The target is a DUF86 domain-containing protein from Brachybacterium: MTDDRPSLDELRSALDEIIAQVDYIRAHGGGAFCAPDVKSQVLQSAACHLIIQFQAVLEDLPAGFPATNADLPFVAVRGMRNRLAHGYGDVDSVLLWNTLDEDLPIFIAELKRRLG

The starting nanobody, numbered sequentially along its chain: QVQLVESGGGSVQAGGSLRLSCAASGSTDEIATVGWFRQAPGKEREGVAALTTYFSNTYYADSVKGRFTVSLDNAKNTVYLQMNSLKPEDTALYYCAARFLWSSSGLDPSTYQYWGQGTQVTVSA

A model of the two together, with the target as the first chain:
Amino acid sequence: MTDDRPSLDELRSALDEIIAQVDYIRAHGGGAFCAPDVKSQVLQSAACHLIIQFQAVLEDLPAGFPATNADLPFVAVRGMRNRLAHGYGDVDSVLLWNTLDEDLPIFIAELKRRLG
Amino acid sequence: QVQLVESGGGSVQAGGSLRLSCAASGSTDEIATVGWFRQAPGKEREGVAALTTYFSNTYYADSVKGRFTVSLDNAKNTVYLQMNSLKPEDTALYYCAARFLWSSSGLDPSTYQYWGQGTQVTVSA
């Protein structure tokens, strides 16, 4: 076995799992997500993990797919993942919330549509 | 690490036109939305127009629809605001701003991370 790349069905399943967890976090609301308490810290940690997982799914897309779909925010998501991983200029909770509440659902929905 | 420089402001009579420019430099590849905001004396900063670099979406405040057009020149890393049929109510300090988000709410200033210093637009009756 020399090809470890996930199948298209595996990629779609990973996207479905990510969006389900995003939706769970969103159901708490921005106020609860951004609050200065332990519950919000757990939600924010989960959100960071989901962005990292999403970037990993994007890296497993068929070769050439990002280049032929350059109108999708591949570069922006990689930038967010890098900021989260390096700790420099920490991503604030409002930016993180809006990424999950608005931006990831839009990207994931369009990505699934284009993957067929 | 993004710098935004506005230009093109000035004085004009009502009914006239101006074109504002917002030149971006630095780590611009990650910018998903550029927006134009304005603040008149004694008022809060308000969203005017925004353009996402993904999904080809544009947004306009109701007060400027049909009169203002936002556009992008990728080769110059510059976003423009064409302002036509200007009214005295359009008098304000105009800011361009940039953010990492590509979602539909492009007119909310609280979602923006980078801001220019502003350019004055004055419209006389």

All structures and outcomes here are model predictions, and none comes from an experiment.

What does S103R do in the nanobody's CDR3 loop?

Prediction: The calculation strongly disfavors it. Ser103 hydrogen-bonds to the target's Glu102 and Asp103, while the mutant cannot be placed reliably. Arginine complements those acids in charge, but is probably too long for the serine's niche.

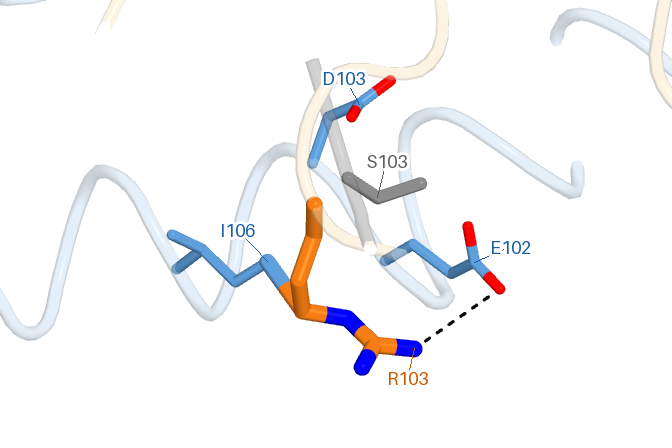
S103R beside target Glu102, Asp103 and Ile106, with the old side chain gray, the new one orange and target residues blue. Only one of the repeated predictions is pictured each time, with dashes for its possible hydrogen bonds; the description keeps to bonds found in a majority of the models.

How does S104F, next door in CDR3, fare?

Prediction: The modelled interaction gets much weaker. Ser104 has no persistent target contact, yet phenylalanine leaves no dependable binding mode. A large ring may disturb the neighboring residues that do touch the target.

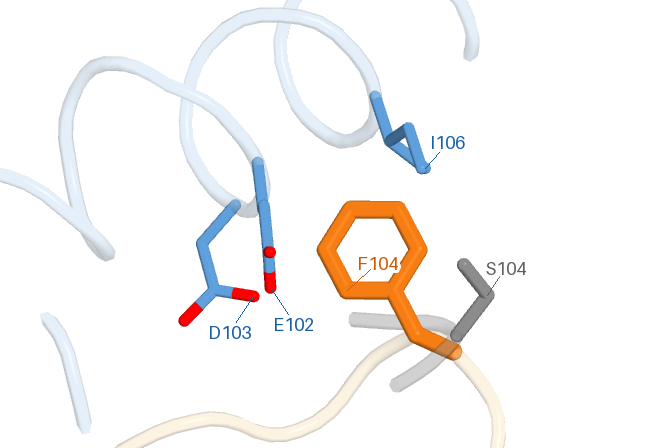
S104F near target Glu102, Asp103 and Ile106.

What happens with E30Y in CDR1 and Y54T in CDR2?

Prediction: This step is expected to destabilize the complex greatly. Glu30 forms a salt bridge with target Arg83, and Tyr54 rests on target Asp71, Leu72, Pro73 and Ala76. The mutant's placement is uncertain, and losing either the charge or the ring could be responsible.

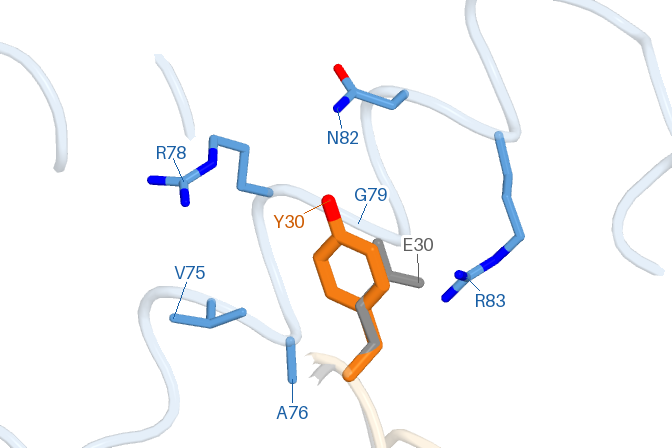
E30Y, overlaid on the earlier design's pose, near target Gly79 and Arg83.

What about E30G with Y54F at the same positions?

Prediction: The pair is heavily disfavored by the calculation, and no convincing complex emerges. Phenylalanine keeps the ring of Tyr54, which casts suspicion on the loss of Glu30's bridge to target Arg83. The missing tyrosine hydroxyl could also matter.

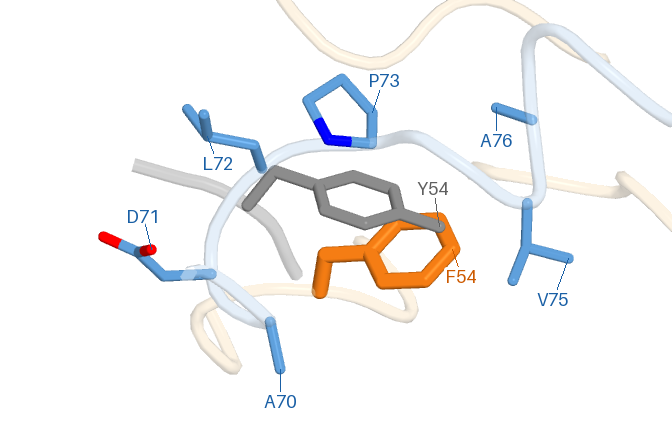
Y54F beside target Asp71, Leu72, Pro73 and Ala76.

What does Y54G do on its own?

Prediction: The modelled interaction weakens sharply. Glycine removes the ring that covers the target loop from Asp71 to Pro73, and the nanobody has no clear seat. That packing appears important, though added CDR2 flexibility may contribute.

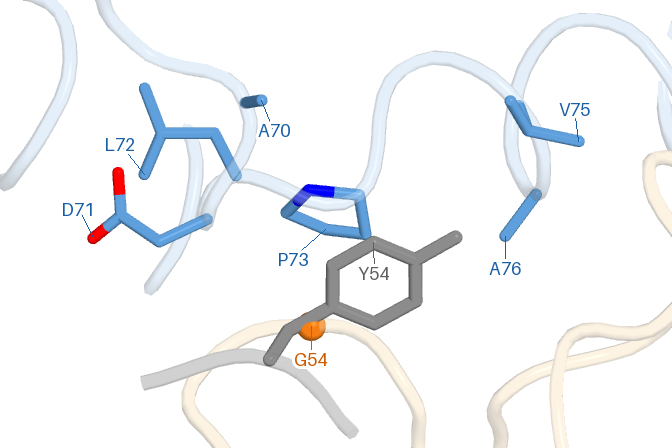
Y54G against the target stretch from Ala70 to Pro73.

How does the complex respond to T111L, later in CDR3?

Prediction: The mutation is predicted to destabilize it severely. Thr111 only grazes target Asn98, but with leucine the binding geometry is unresolved. So faint a contact does not explain so large an effect.

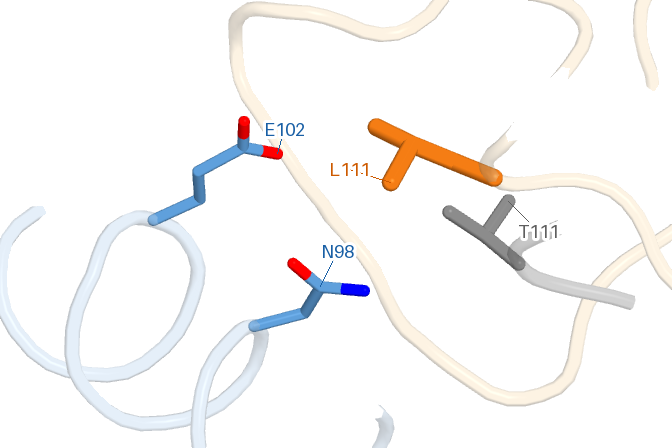
T111L near target Asn98 and Glu102.

What comes of shortening the CDR1 acid with E30D?

Prediction: The calculation favors it, and this design becomes the current lead. Like glutamate, Asp30 lies against target Gly79 and pairs with Arg83. In CDR3, Ser104 gains a hydrogen bond to target Asp103 as Ser103 loses one. The shorter acid may hold the salt bridge with less freedom to give up.

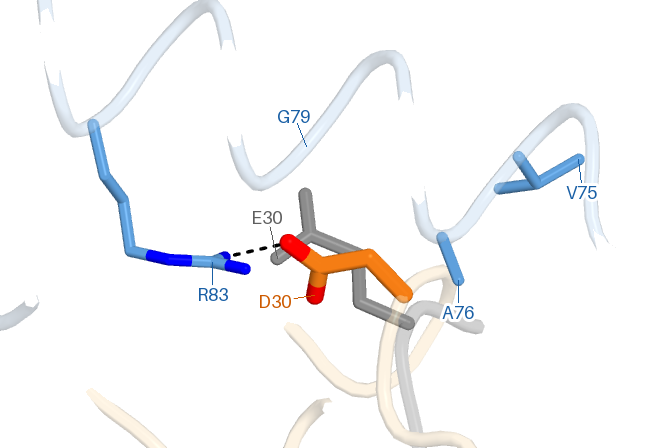
E30D beside target Gly79 and Arg83.

How do L101I and W102F work out in CDR3?

Prediction: The modelled interaction becomes far weaker than the current lead's. Leu101 lies on target Leu95, Asn98, Thr99 and Asp103. Trp102 nestles among target Pro73, Ala76, Val77 and Phe107 and hydrogen-bonds to the Asp103 backbone. The mutant has no reliable fit, perhaps because phenylalanine lacks the indole's size and NH, or because isoleucine branches differently.

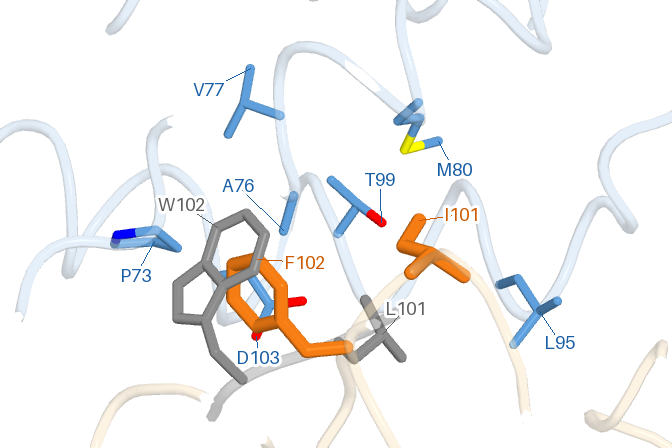
L101I and W102F among target Pro73, Val77, Leu95 and Asp103.

What do V34F in CDR1 and T53R in CDR2 do together?

Prediction: They are predicted to stabilize the complex, and both join the current lead. Neither position touches the target steadily, before or after. Leu101 even loses contact with target Thr99, and Ser104 its hydrogen bonding to target Asp103. The contacts do not explain the gain, which might come from loop shape.

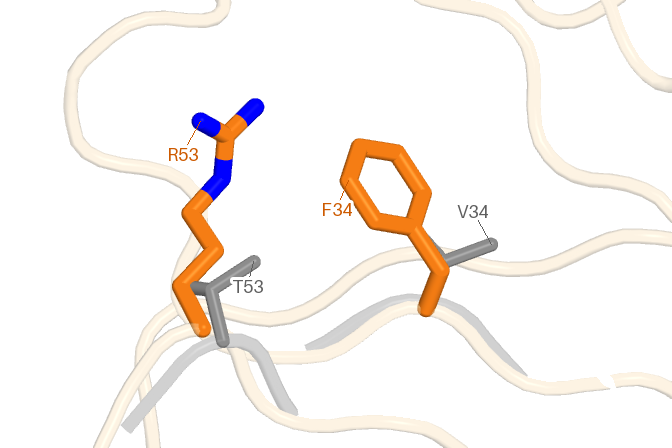
V34F and T53R, with no target residue close enough to draw.

What is the effect of N57K in CDR2?

Prediction: The modelled interaction is essentially unchanged, so the mutation is not kept. Neither asparagine nor lysine engages the target, which probably leaves the added charge with little to do.

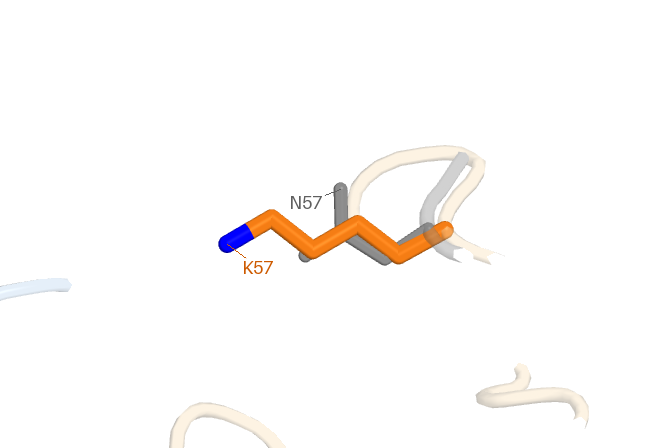
N57K, with no target residue within drawing range.

And S105R in CDR3?

Prediction: The calculation is indifferent, and the current lead stands. Ser105 has no lasting target contact, whereas arginine reaches target Asn98 with a hydrogen bond. The cost of pinning down a long, well-hydrated side chain may cancel that benefit.

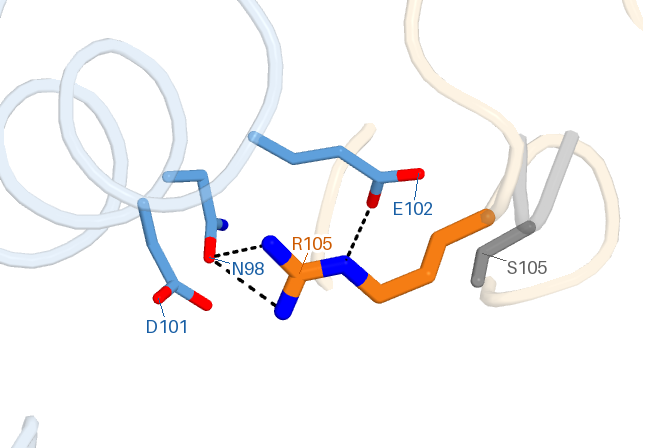
S105R near target Asn98, Asp101 and Glu102.

Where does D30I in CDR1, combined with T52S in CDR2, take the design?

Prediction: This step is disfavored by the calculation. Ile30 still touches target Arg83 but gives up the salt bridge and the contact with Gly79, while binder position 52 stays off the target. The lost charge is the likelier cause, although the mutations are not separated.

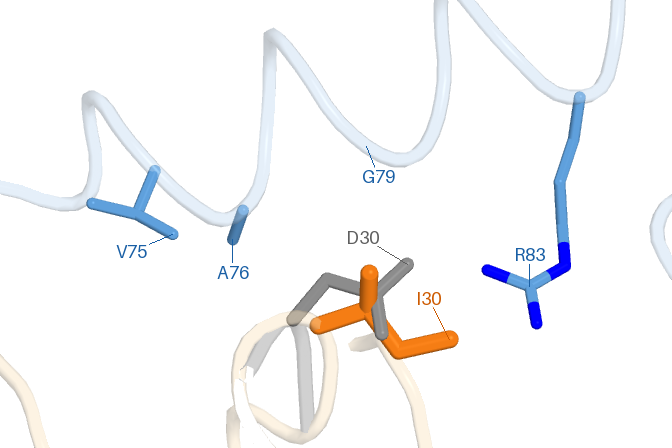
D30I beside target Gly79 and Arg83.

What if T52S comes with F100Y in CDR3?

Prediction: The modelled interaction gets stronger, and both mutations enter the current lead. Tyr100 sits on target Arg83 and Leu95 just as phenylalanine does, and Ser52 makes no regular contact. Elsewhere, Phe55 reaches target Phe107, Leu101 regains target Thr99, and Ser104 recovers a backbone hydrogen bond to target Asp103, while Tyr54 leaves target Ala76. The loops may settle better, but neither mutation can be credited alone.

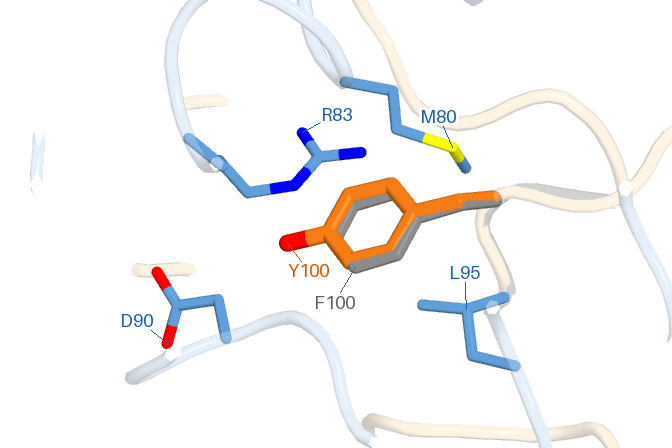
F100Y among target Met80, Arg83, Asp90 and Leu95.

What does an extra methyl group do in CDR3, with S104T?

Prediction: Computed stability stays about level, and serine remains. Threonine preserves the hydrogen bonding to target Asp103 and adds a touch on target Asn98, apparently too little to matter.

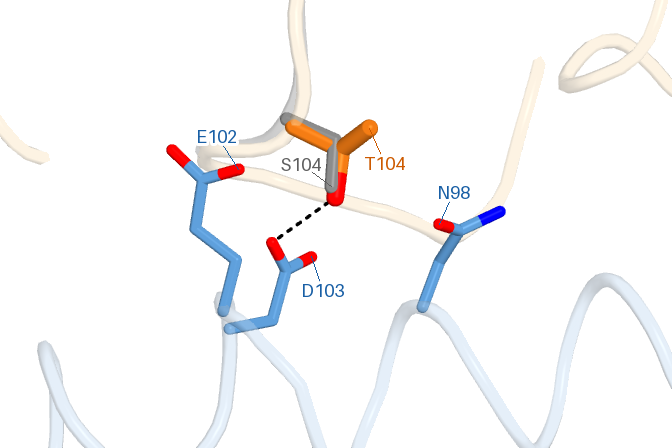
S104T near target Asn98, Glu102 and Asp103.

How does the CDR3 pair Y100H and T111I turn out?

Prediction: It is expected to be highly destabilizing, with no trustworthy arrangement of the complex. Histidine offers target Arg83 and Leu95 a smaller, more polar ring, while isoleucine makes the site near target Asn98 hydrophobic. Given the earlier T111L result, either could be at fault.

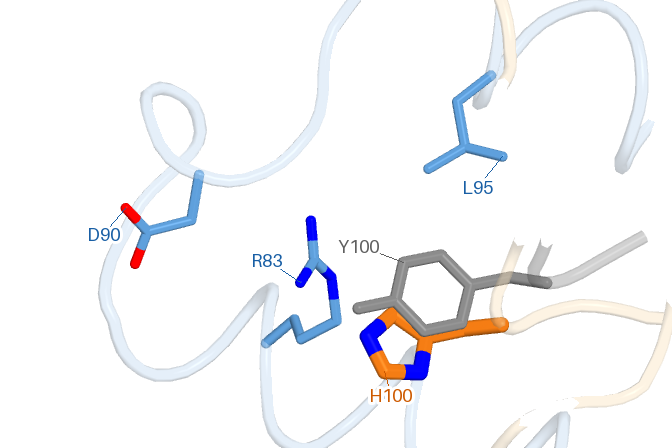
Y100H beside target Arg83, Asp90 and Leu95.

What follows from D30S in CDR1 plus Y54E in CDR2?

Prediction: The calculation disfavors them by a wide margin and finds no definite docking position. Serine cannot form a salt bridge with target Arg83, and glutamate replaces a packed ring with a negative charge near target Asp71. Both plausibly hurt.

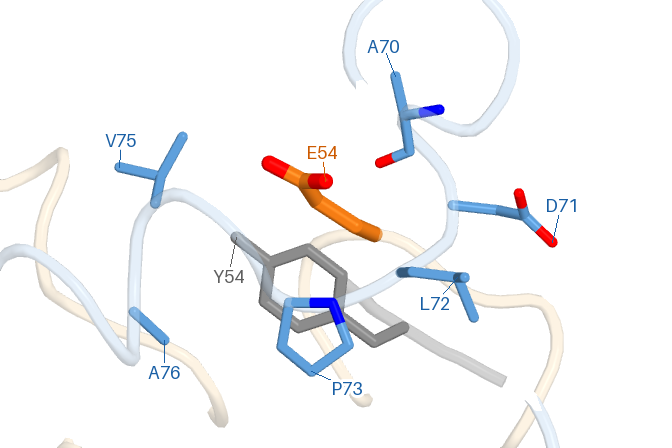
Y54E, overlaid on the earlier design's pose, near target Asp71, Leu72 and Pro73.

What does Y100N alone do in CDR3?

Prediction: A much weaker modelled interaction results. Tyrosine covers target Arg83 and Leu95, but asparagine merely brushes Arg83. Tyr54 regains target Ala76, and a hydrogen bond to target Asp103 shifts from Ser104 to Ser103, seemingly poor compensation for the missing ring.

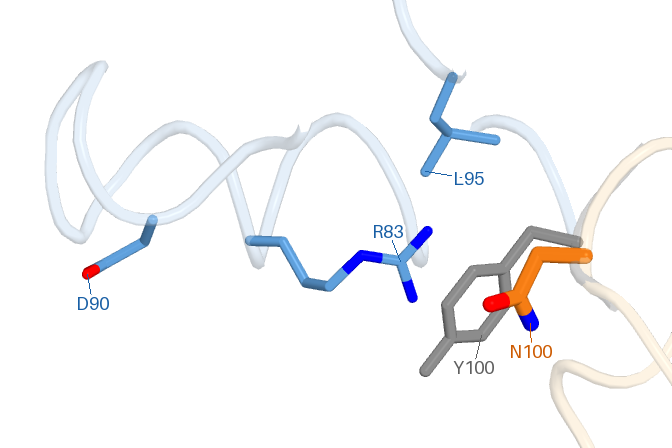
Y100N beside target Arg83, Asp90 and Leu95.

How do larger rings fare, with F55W in CDR2 and Y100W in CDR3?

Prediction: They are predicted to destabilize the complex substantially. Trp55 keeps the phenylalanine's contacts and adds a backbone hydrogen bond with target Asp71, while Trp100 extends to target Met80 and Val91. However, Leu101 leaves target Thr99, and Ser104 loses its hydrogen bonding to target Asp103, though Ser103 gains some. The extra bulk may displace CDR3, with neither mutation isolated as the cause.

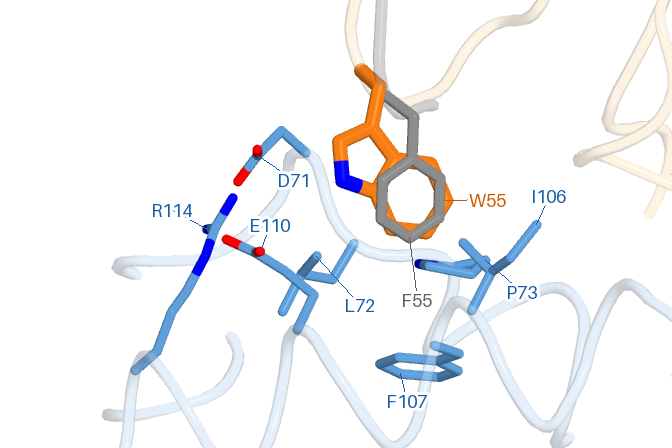
F55W among target Asp71, Leu72, Pro73, Ile106, Phe107 and Glu110.

The best design overall carries E30D, V34F, T52S, T53R and F100Y. Its interface is modelled with confidence, and the calculation favors it far above the start: QVQLVESGGGSVQAGGSLRLSCAASGSTDDIATFGWFRQAPGKEREGVAALSRYFSNTYYADSVKGRFTVSLDNAKNTVYLQMNSLKPEDTALYYCAARYLWSSSGLDPSTYQYWGQGTQVTVSA

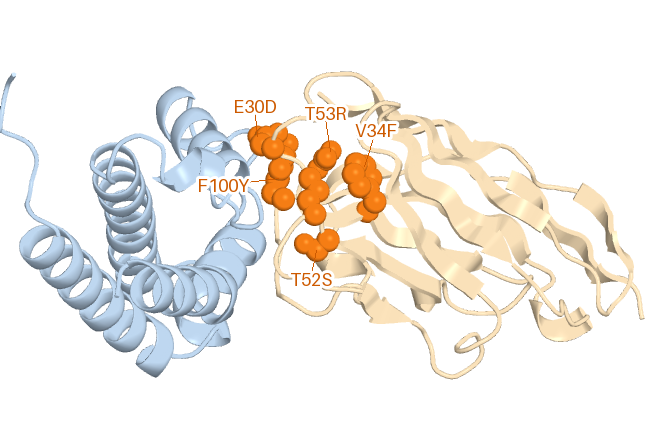
The final complex, with the target pale blue, the nanobody pale orange and side chains that differ from the start as orange spheres.

Against this target, the predictions favor a largely aromatic contact surface with well-placed polar anchors. In CDR3, Leu101 and Trp102 cover a mostly helical patch that includes target Val77, Leu95 and Phe107, while small hydroxyl residues at binder positions 103 and 104 hydrogen-bond to target Asp103. Binder position 100 suits tyrosine or phenylalanine against target Arg83 and Leu95. In CDR2, Tyr54 and Phe55 lay their rings over the target loop around Leu72 and Pro73. In CDR1, position 30 does best with an acid, preferably aspartate, facing target Arg83.

The predictions argue against designs that drop that acid, strip the ring from binder position 54 or 100, put bulky residues at 103 or 104, or make 111 hydrophobic. They also disfavor tryptophan at both 55 and 100: preserving the fit of CDR3 seems to count for more than reaching extra target residues.